The target is a barstar (barnase inhibitor) domain-containing protein from Bacteroidaceae: MIMDDFKIDIFEQETGNSFPLFYTLNKKETCNLYNHFCDKMNIKELHVSSFELFQRKGVPLNDFNALNEEFKFMNLLSFLKVNCDFIFINWDNFQTIDKMCTQDFSNYFYDIWFPSSDDILLFSFYMDFIIMIRHDGVIYYIK

The starting binder is a nanobody: EVQLVESGGGVVQPGGSLRLSCVASRINFEYSRMAWYRQTPGNQRDWLATIRFGGIKNYADSVKGRFTVSRDNAKNTVYLQMNSLRPEDTALYYCRDLNNGYWGQGTLVTVSS

Modelled complex:
């Protein structure tokens, strides 16, 4: 649960508002997305971390960096000509995946992704696209 | 191995001012979300102010207009400027790295005549 009490408490403390709605996938749902990922990446199973694999196979996106003050996640999706109503956030090797409204993820991006701390993979349900945002703001994608 | 070291606490009369400093080591300070808290005996730590990378600041209602948070990334230092101090501001003041949850050891501020 990387969308943990710590991030929620900070958000509610700073804003006085409830944290945006999200759903943490159960084991069966996580396995399903893992299988979609393996199919998309044309692998049988992971032998290295999903982040390490994605750095090898993904396309670096030099025009964007998540540490840029002007960065908006919805602008990244528009640039890539993709969209989804719900974004899935893989915090690790498909052990913890959160689902939330894509617009909320974009609006509250820095309350969810913490610079220097978080590496994340982001995808649509059927893996129409996969985006990695590294803790240093570097972005890779596969479409 | 992360260290957050607060300084600048002391005794001041009501209406006075103090500037607290927190020097951070072994964190990626430039991109850290830094905060100030305070604690009185028998109570939980109260959030006072946050400064994000990029300079966005948030304040608790109890200190808005009197306290100012700032940072100097070249010195790995976050500051709390406290003006118009009141006896109820007497507390142990902590800085915190909100990206990683680390706390400093605190610096004592006493506001009394």
């Amino acid at each position: 649960m990387i969308m943990d009490d710590f991030k929620i408490d900070i958000f509610e403390q700073e804003t006085g508002n409830s944290f945006p709605l999200f759903y943490t996938l159960n084991k069966k749902e996580t396995c399903n997305l893992y299988n979609h990922f393996c199919d998309k990446m044309n692998i049988k199973e992971l032998h290295v971390s999903s982040f390490e694999l994605f750095q090898r196979k993904g396309v670096p996106l030099n025009d964007f960096n998540a540490l840029n003050e002007e960065f908006k996640f919805m602008n990244l999706l528009s640039f890539l000509k993709v969209n989804c109503d719900f974004i899935f956030i893989n915090w690790d090797n498909f052990q913890t995946i959160d689902k939330m409204c894509t617009q909320d993820f974009s609006n509250y991006f820095y309350d969810i992704w913490f610079p220097s701390s978080d590496d994340i993979l982001l995808f649509s349900f059927y893996m129409d696209f996969i985006i990695m945002i590294r803790h240093d703001g570097v972005i890779y994608y596969i479409k | 191995e992360v260290q957050l070291v607060e300084s600048g606490g002391g005794v001041v009369q009501p209406g006075g001012s103090l500037r607290l400093s927190c020097v951070a080591s072994r964190i990626n300070f430039e991109y850290s979300r830094m905060a100030w808290y305070r604690q009185t005996p028998g109570n939980q730590r109260d959030w006072l102010a946050t400064i994000r990378f990029g300079g966005i600041k948030n304040y608790a209602d109890s200190v808005k207009g009197r306290f100012t948070v700032s940072r100097d990334n070249a010195k790995n230092t976050v500051y709390l400027q406290m003006n118009s101090l009141r006896p109820e501001d007497t507390a142990l003041y902590y800085c915190r790295d909100l990206n990683n949850g680390y706390w400093g050891q605190g610096t004592l501020v006493t506001v009394s005549s």

Residues are numbered sequentially along each chain, without an antibody numbering scheme. The site combines the target's helical residues F6, I10, Q13, E14, Y110 and D111 with loop residues including L67 and the stretch from F114 to S117. The binder's R33 and R52 pair with the acidic E14 and D111, its Y31 and F53 lie against L67, and its CDR3 reaches F6, I10 and S117.

Every structure and binding outcome here is computed rather than measured. Each variant is compared with the parent, the best design up to that point.

## Variant 1: R33→W and R52→K

The predicted effect of R33→W in CDR1 with R52→K in CDR2 is severely detrimental. In the parent, both arginines form salt bridges with the target's E14 and D111; the variant has no reliably modelled binding mode. Tryptophan removes a charge, and lysine offers fewer hydrogen-bond donors than arginine. Either could matter, and the parent stays.

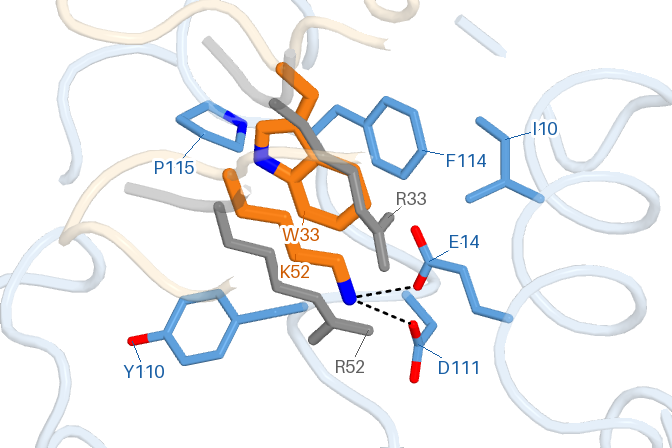
R33→W and R52→K near target E14 and D111, with old side chains in gray, new ones in orange and target residues in blue. The close-ups each come from a single predicted structure, whose polar contacts are dashed; the text counts only contacts that most of the models share.

## Variant 2: N100→F

If we introduce N100→F in CDR3, we see tighter predicted binding. The asparagine hydrogen-bonds to the target's S117, whereas phenylalanine rests against both S116 and S117. Covering more of this loop apparently outweighs losing that bond and another from the backbone of the binder's N99. This variant becomes the parent.

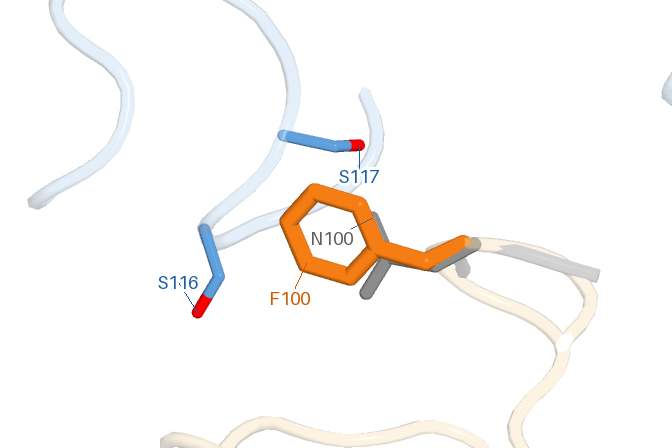
N100→F beside target S116 and S117.

## Variant 3: L98→F

L98→F in CDR3 renders the binder less potent in the prediction. Leucine contacts the target's I10, and phenylalanine reaches F6 as well. An added hydrophobic contact would ordinarily seem helpful, so the contacts do not explain the loss. L98 stays.

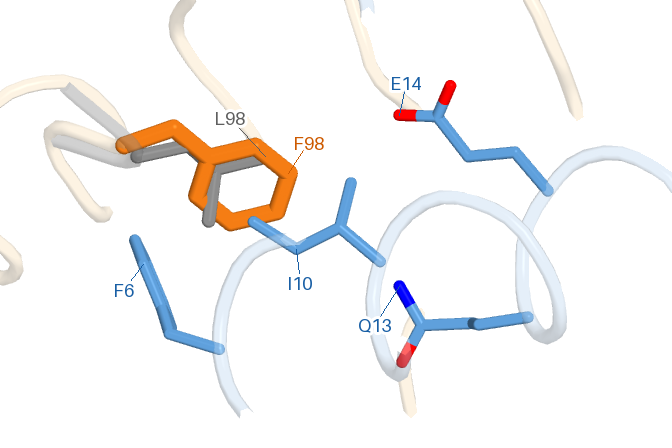
L98→F among target F6, I10, Q13 and E14.

## Variant 4: N58→Y

The computed effect of N58→Y in CDR2 is favorable. Asparagine only grazes the target's E14, while the larger tyrosine settles against it. The ring probably adds buried surface, with a hydroxyl that suits the polar surroundings. Y58 is carried forward.

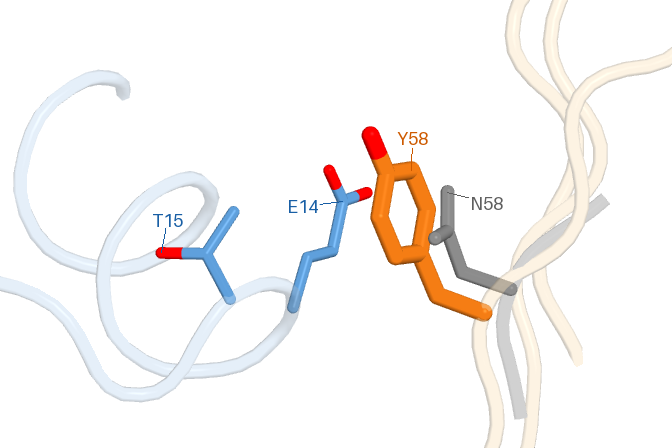
N58→Y beside target E14 and T15.

## Variant 5: N28→D, L98→D and G101→L

If we combine N28→D in CDR1 with L98→D and G101→L in CDR3, predicted binding holds steady. D28 preserves the hydrogen bond to the target's S116, and L101 leans on F6, which glycine scarcely reached. D98 still contacts I10 but brings a negative charge close to E14.

Elsewhere, the binder's N99 gains a hydrogen bond to S117, while R33 loses its bond to the Y110 backbone, R52 its salt bridge with E14, and F100 its contact with S116. Gains and losses may cancel, and the parent is unchanged.

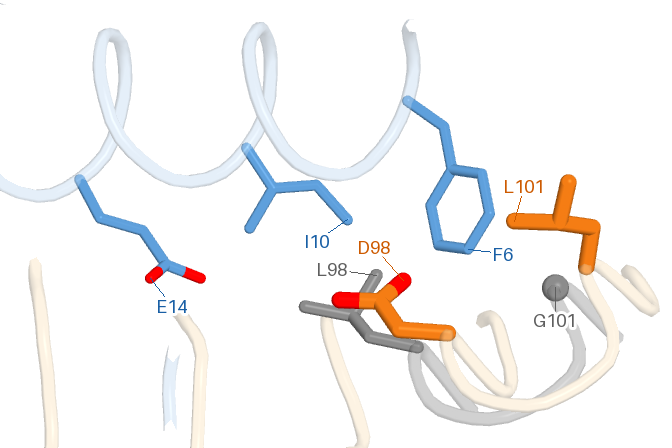
L98→D and G101→L near target F6, I10 and E14.

## Variant 6: Y31→L and S32→N

Together, Y31→L and S32→N in CDR1 make the binder more potent by prediction. Leucine keeps tyrosine's contacts with the target's L67 and P115 and adds S116. N32 hydrogen-bonds to S116, where the shorter serine had no stable partner.

The binder's N99 also gains contact with F114 and a hydrogen bond to S117, and L98 reaches F6. The modelled gain comes even though N28 releases S116 and R52 loses its salt bridges. This variant alone cannot separate the two replacements, and both enter the parent.

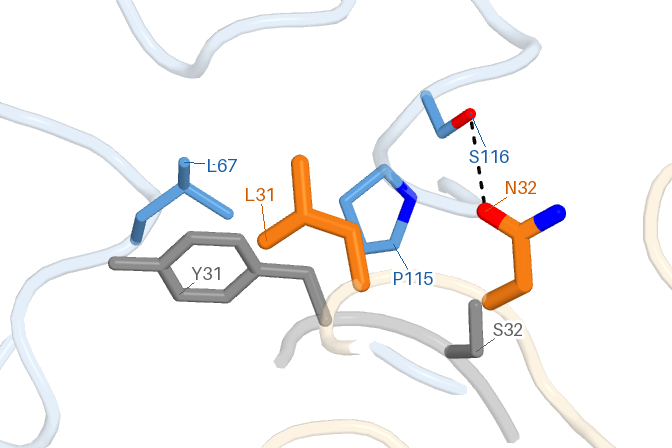
Y31→L and S32→N beside target L67, P115 and S116.

## Variant 7: N28→D

The predicted effect of N28→D alone is neutral. This CDR1 position no longer holds the target's S116, and aspartate finds no lasting partner either, which probably explains the indifference. N28 stays.

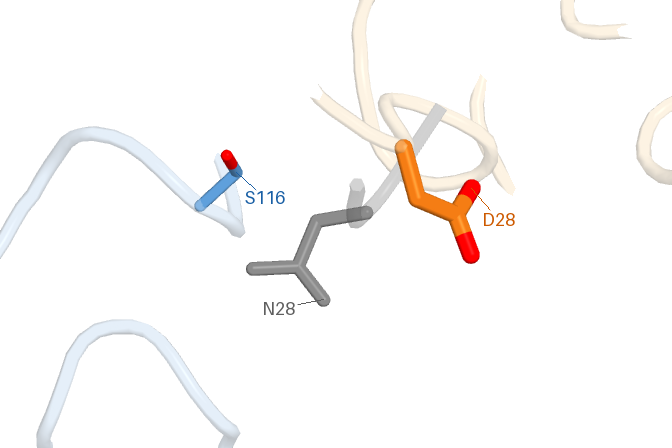
N28→D near target S116.

## Variant 8: G55→S

With G55→S in CDR2, we see steady computed binding. Neither residue makes sustained contact with the target, so the added hydroxyl seems to have nothing to engage. The parent keeps glycine.

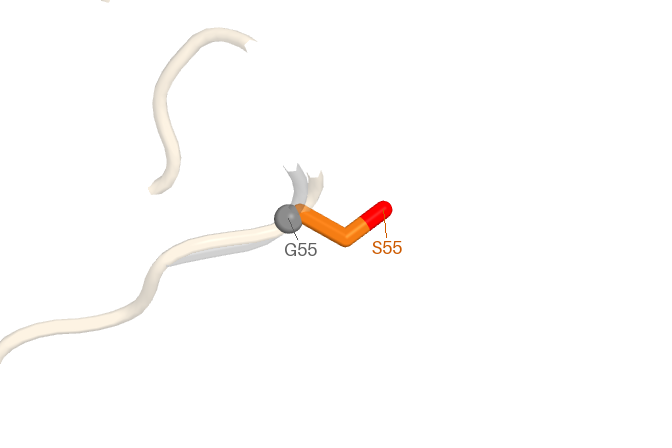
G55→S, with no target residue close enough to draw.

## Variant 9: L31→Y

Reverting with L31→Y leaves the binder neither more nor less potent in the prediction. Tyrosine contacts the target's L67 and P115 but gives up S116, while the binder's F53 picks up E69. Because N32 is still present, this points to S32→N as the main contributor in variant 6. L31 is retained.

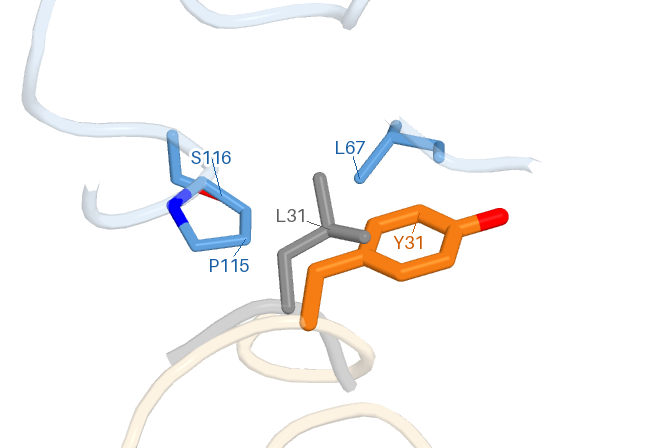
L31→Y beside target L67, P115 and S116.

## Variant 10: F29→V, G55→S and L98→Y

The modelled effect of F29→V in CDR1, G55→S and L98→Y is favorable. Positions 29 and 55 have no persistent target contact before or after. Y98 keeps leucine's contacts with the target's F6 and I10 and adds a hydrogen bond to Q13, while the binder's N99 gains one to S116.

Tyrosine's hydroxyl could explain why this outcome differs from that of phenylalanine in variant 3. However, the parent has changed since then, and F29→V might act indirectly on loop shape, so the credit remains uncertain. All three replacements are carried forward.

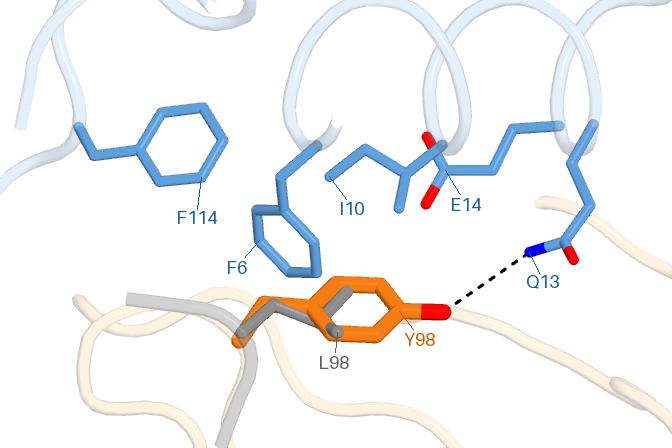
L98→Y among target F6, I10, Q13, E14 and F114.

## Variant 11: L31→Y

If we introduce L31→Y into this new parent, predicted binding stays level. Tyrosine keeps the target's L67 and loses S116, and the binder's F53 gains contact with N68. Either side chain seems adequate to cover the hydrophobic L67, and leucine remains.

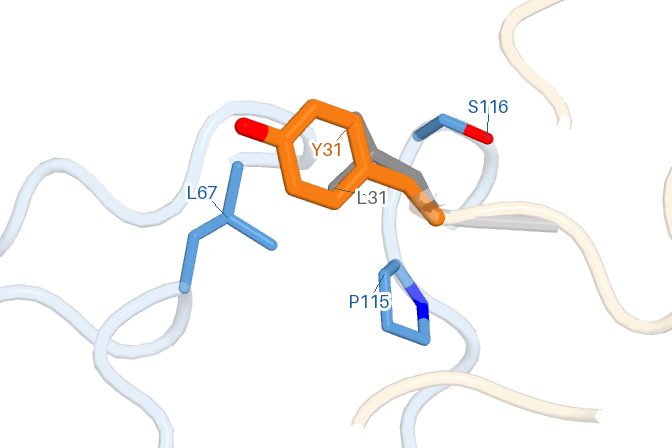
L31→Y next to target L67, P115 and S116.

## Variant 12: M34→I

M34→I in CDR1 leaves predicted potency about the same. It exchanges one hydrophobic side chain for another, and neither engages the target consistently. M34 stays.

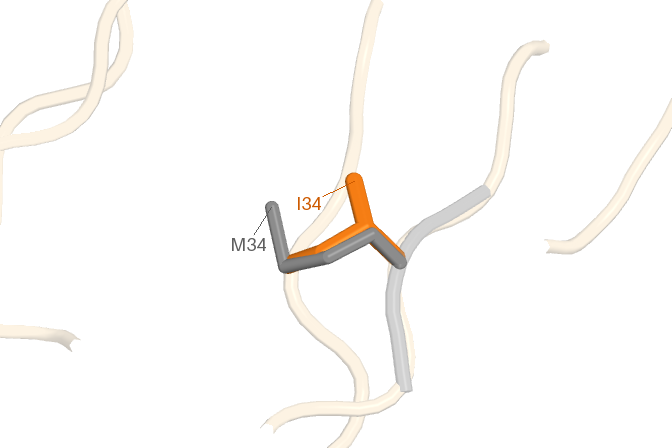
M34→I, with no target residue near enough to show.

## Variant 13: N28→D

The computed effect of N28→D on the current parent is neutral. As in variant 7, neither the amide nor the carboxylate finds a steady partner on the target. The replacement is not kept.

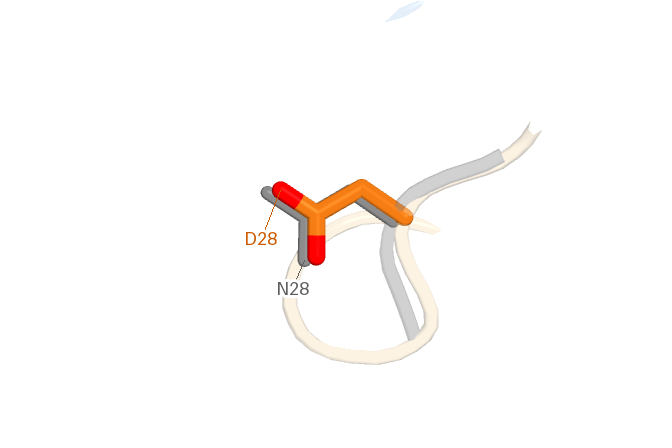
N28→D, with no target residue within drawing range.

## Variant 14: R33→S, F53→N and R96→Y

If we combine R33→S, F53→N in CDR2 and R96→Y in CDR3, we see far looser predicted binding. No dependable complex emerges. In the parent, R33 pairs with the target's E14 and D111, hydrogen-bonds to the Y110 backbone and lies against F114. F53 covers L67, E69, Y110 and P115, and R96 rests on F6.

Small polar residues are unlikely to replace R33's charge or F53's broad hydrophobic face. R33 also changed in variant 1, which makes it a suspect, though neither variant isolates it. The parent stands.

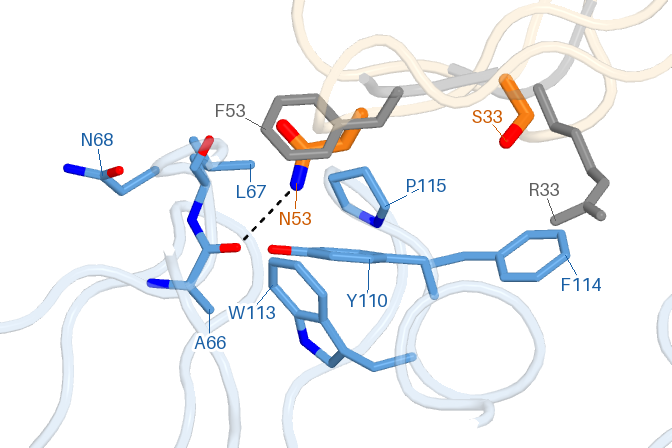
F53→N and R33→S near target L67, Y110, F114 and P115.

## Variant 15: G54→M and F100→Y

G54→M in CDR2 with F100→Y renders the binder neither more nor less potent, as modelled. Methionine lies against the target's E69 and Y110, where glycine merely brushed E69. Y100 contacts S117 just as phenylalanine does. The extra contact brings no evident net benefit, and neither replacement is kept.

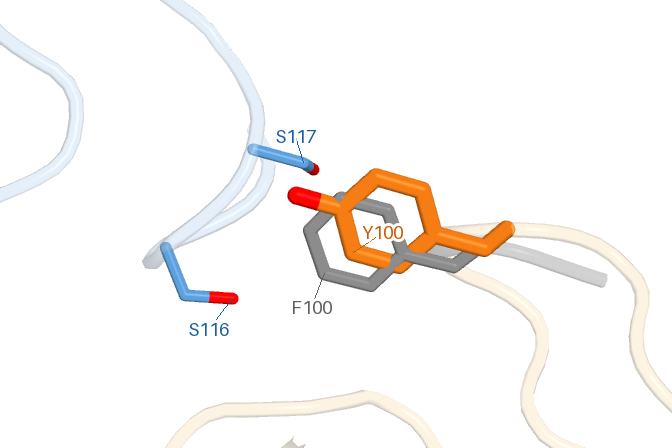
F100→Y beside target S116 and S117.

## Variant 16: G54→S

The predicted effect of G54→S is neutral. Serine makes fuller contact with the target's E69 than glycine does. Together with the methionine result, this suggests that position 54 has room for a side chain but gains little from one. G54 remains.

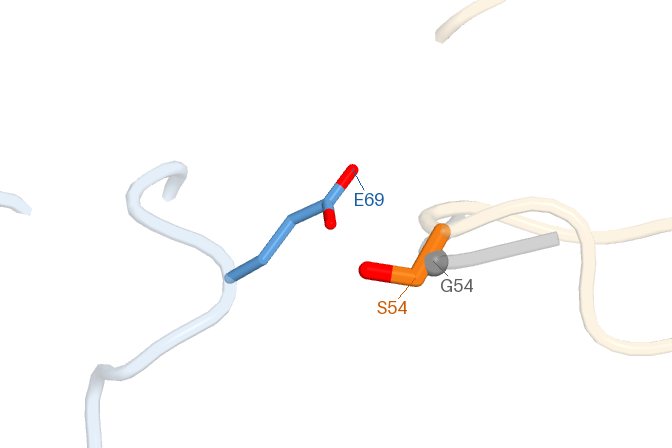
G54→S beside target E69.

## Variant 17: N32→Y

With N32→Y, we see looser computed binding. Tyrosine still touches the target's S116 but loses asparagine's hydrogen bond. The binder's L31 also loses S116, and N99 loses both its F114 contact and its bond to S116. The bulky ring probably disturbs a network that the compact amide supports, so N32 stays.

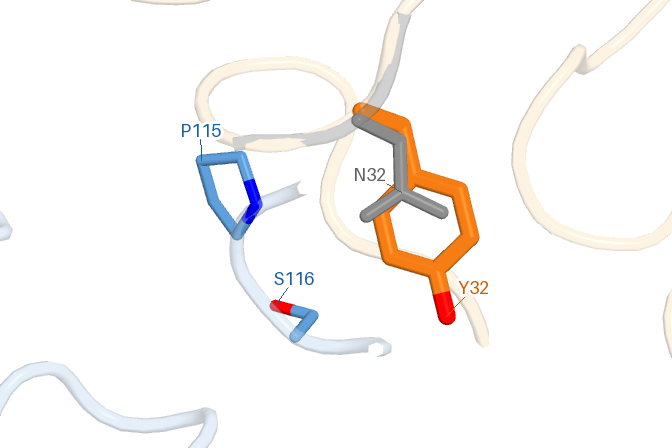
N32→Y beside target P115 and S116.

## Variant 18: T50→N, Y58→Q and Y98→P

T50→N in CDR2, with Y58→Q and Y98→P, renders the binder far less potent in the prediction. Its placement on the target becomes too uncertain to assign contacts. In the parent, T50 hydrogen-bonds to the target's E14, Y58 covers E14 and T15, and Y98 engages F6, I10 and Q13. Disturbing all of these probably loosens the hold on this helical surface, and proline may also distort CDR3. The causes cannot be separated, and the parent is retained.

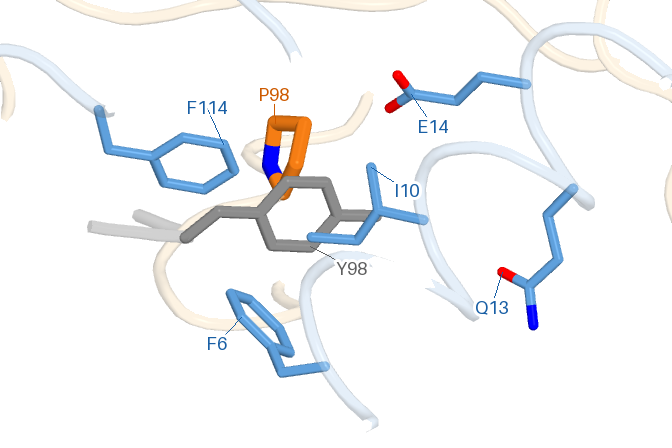
Y98→P among target F6, I10, Q13, E14 and F114.

## What the target wants

The best design overall is variant 10: EVQLVESGGGVVQPGGSLRLSCVASRINVELNRMAWYRQTPGNQRDWLATIRFGSIKYYADSVKGRFTVSRDNAKNTVYLQMNSLRPEDTALYYCRDYNFGYWGQGTLVTVSS

It carries F29→V, Y31→L, S32→N, G55→S, N58→Y, L98→Y and N100→F. Its interface is confidently modelled, and its predicted binding is far better than that of the starting nanobody.

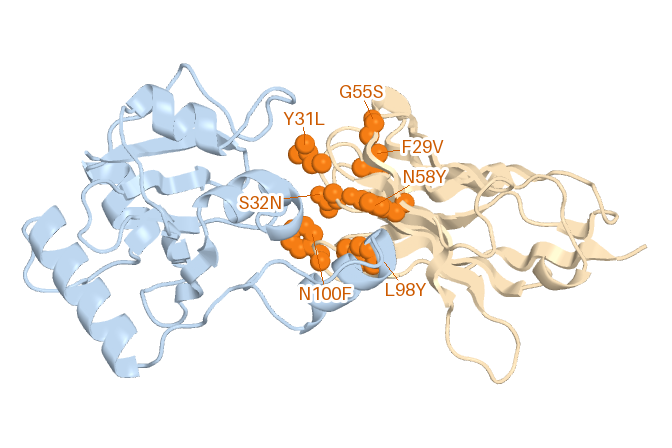
The final complex, with the target in pale blue, the binder in pale orange and side chains that differ from the start as orange spheres.

At the target's acidic patch, the predictions favor keeping the binder's arginines: R33 pairs with E14 and D111, and R52 with D111. Around E14, they favor T50 as a hydrogen-bond partner and tyrosine at 58, alongside the framework's W47. The target's F6 and I10 are met by Y98, whose hydroxyl can also reach Q13, with R96 helping to cover F6.

At the target's L67, the predictions favor hydrophobic cover from F53 and either leucine or tyrosine at 31. Along the loop from F114 to S117, they favor compact hydrogen-bonding amides at binder positions 32 and 99, with an aromatic ring at 100.

The replacements tried at binder positions 28, 34, 54 and 55 offer little predicted benefit. The predictions argue against tyrosine at 32, phenylalanine at 98, and combined replacements that strip away R33 or the side chains surrounding the target's E14.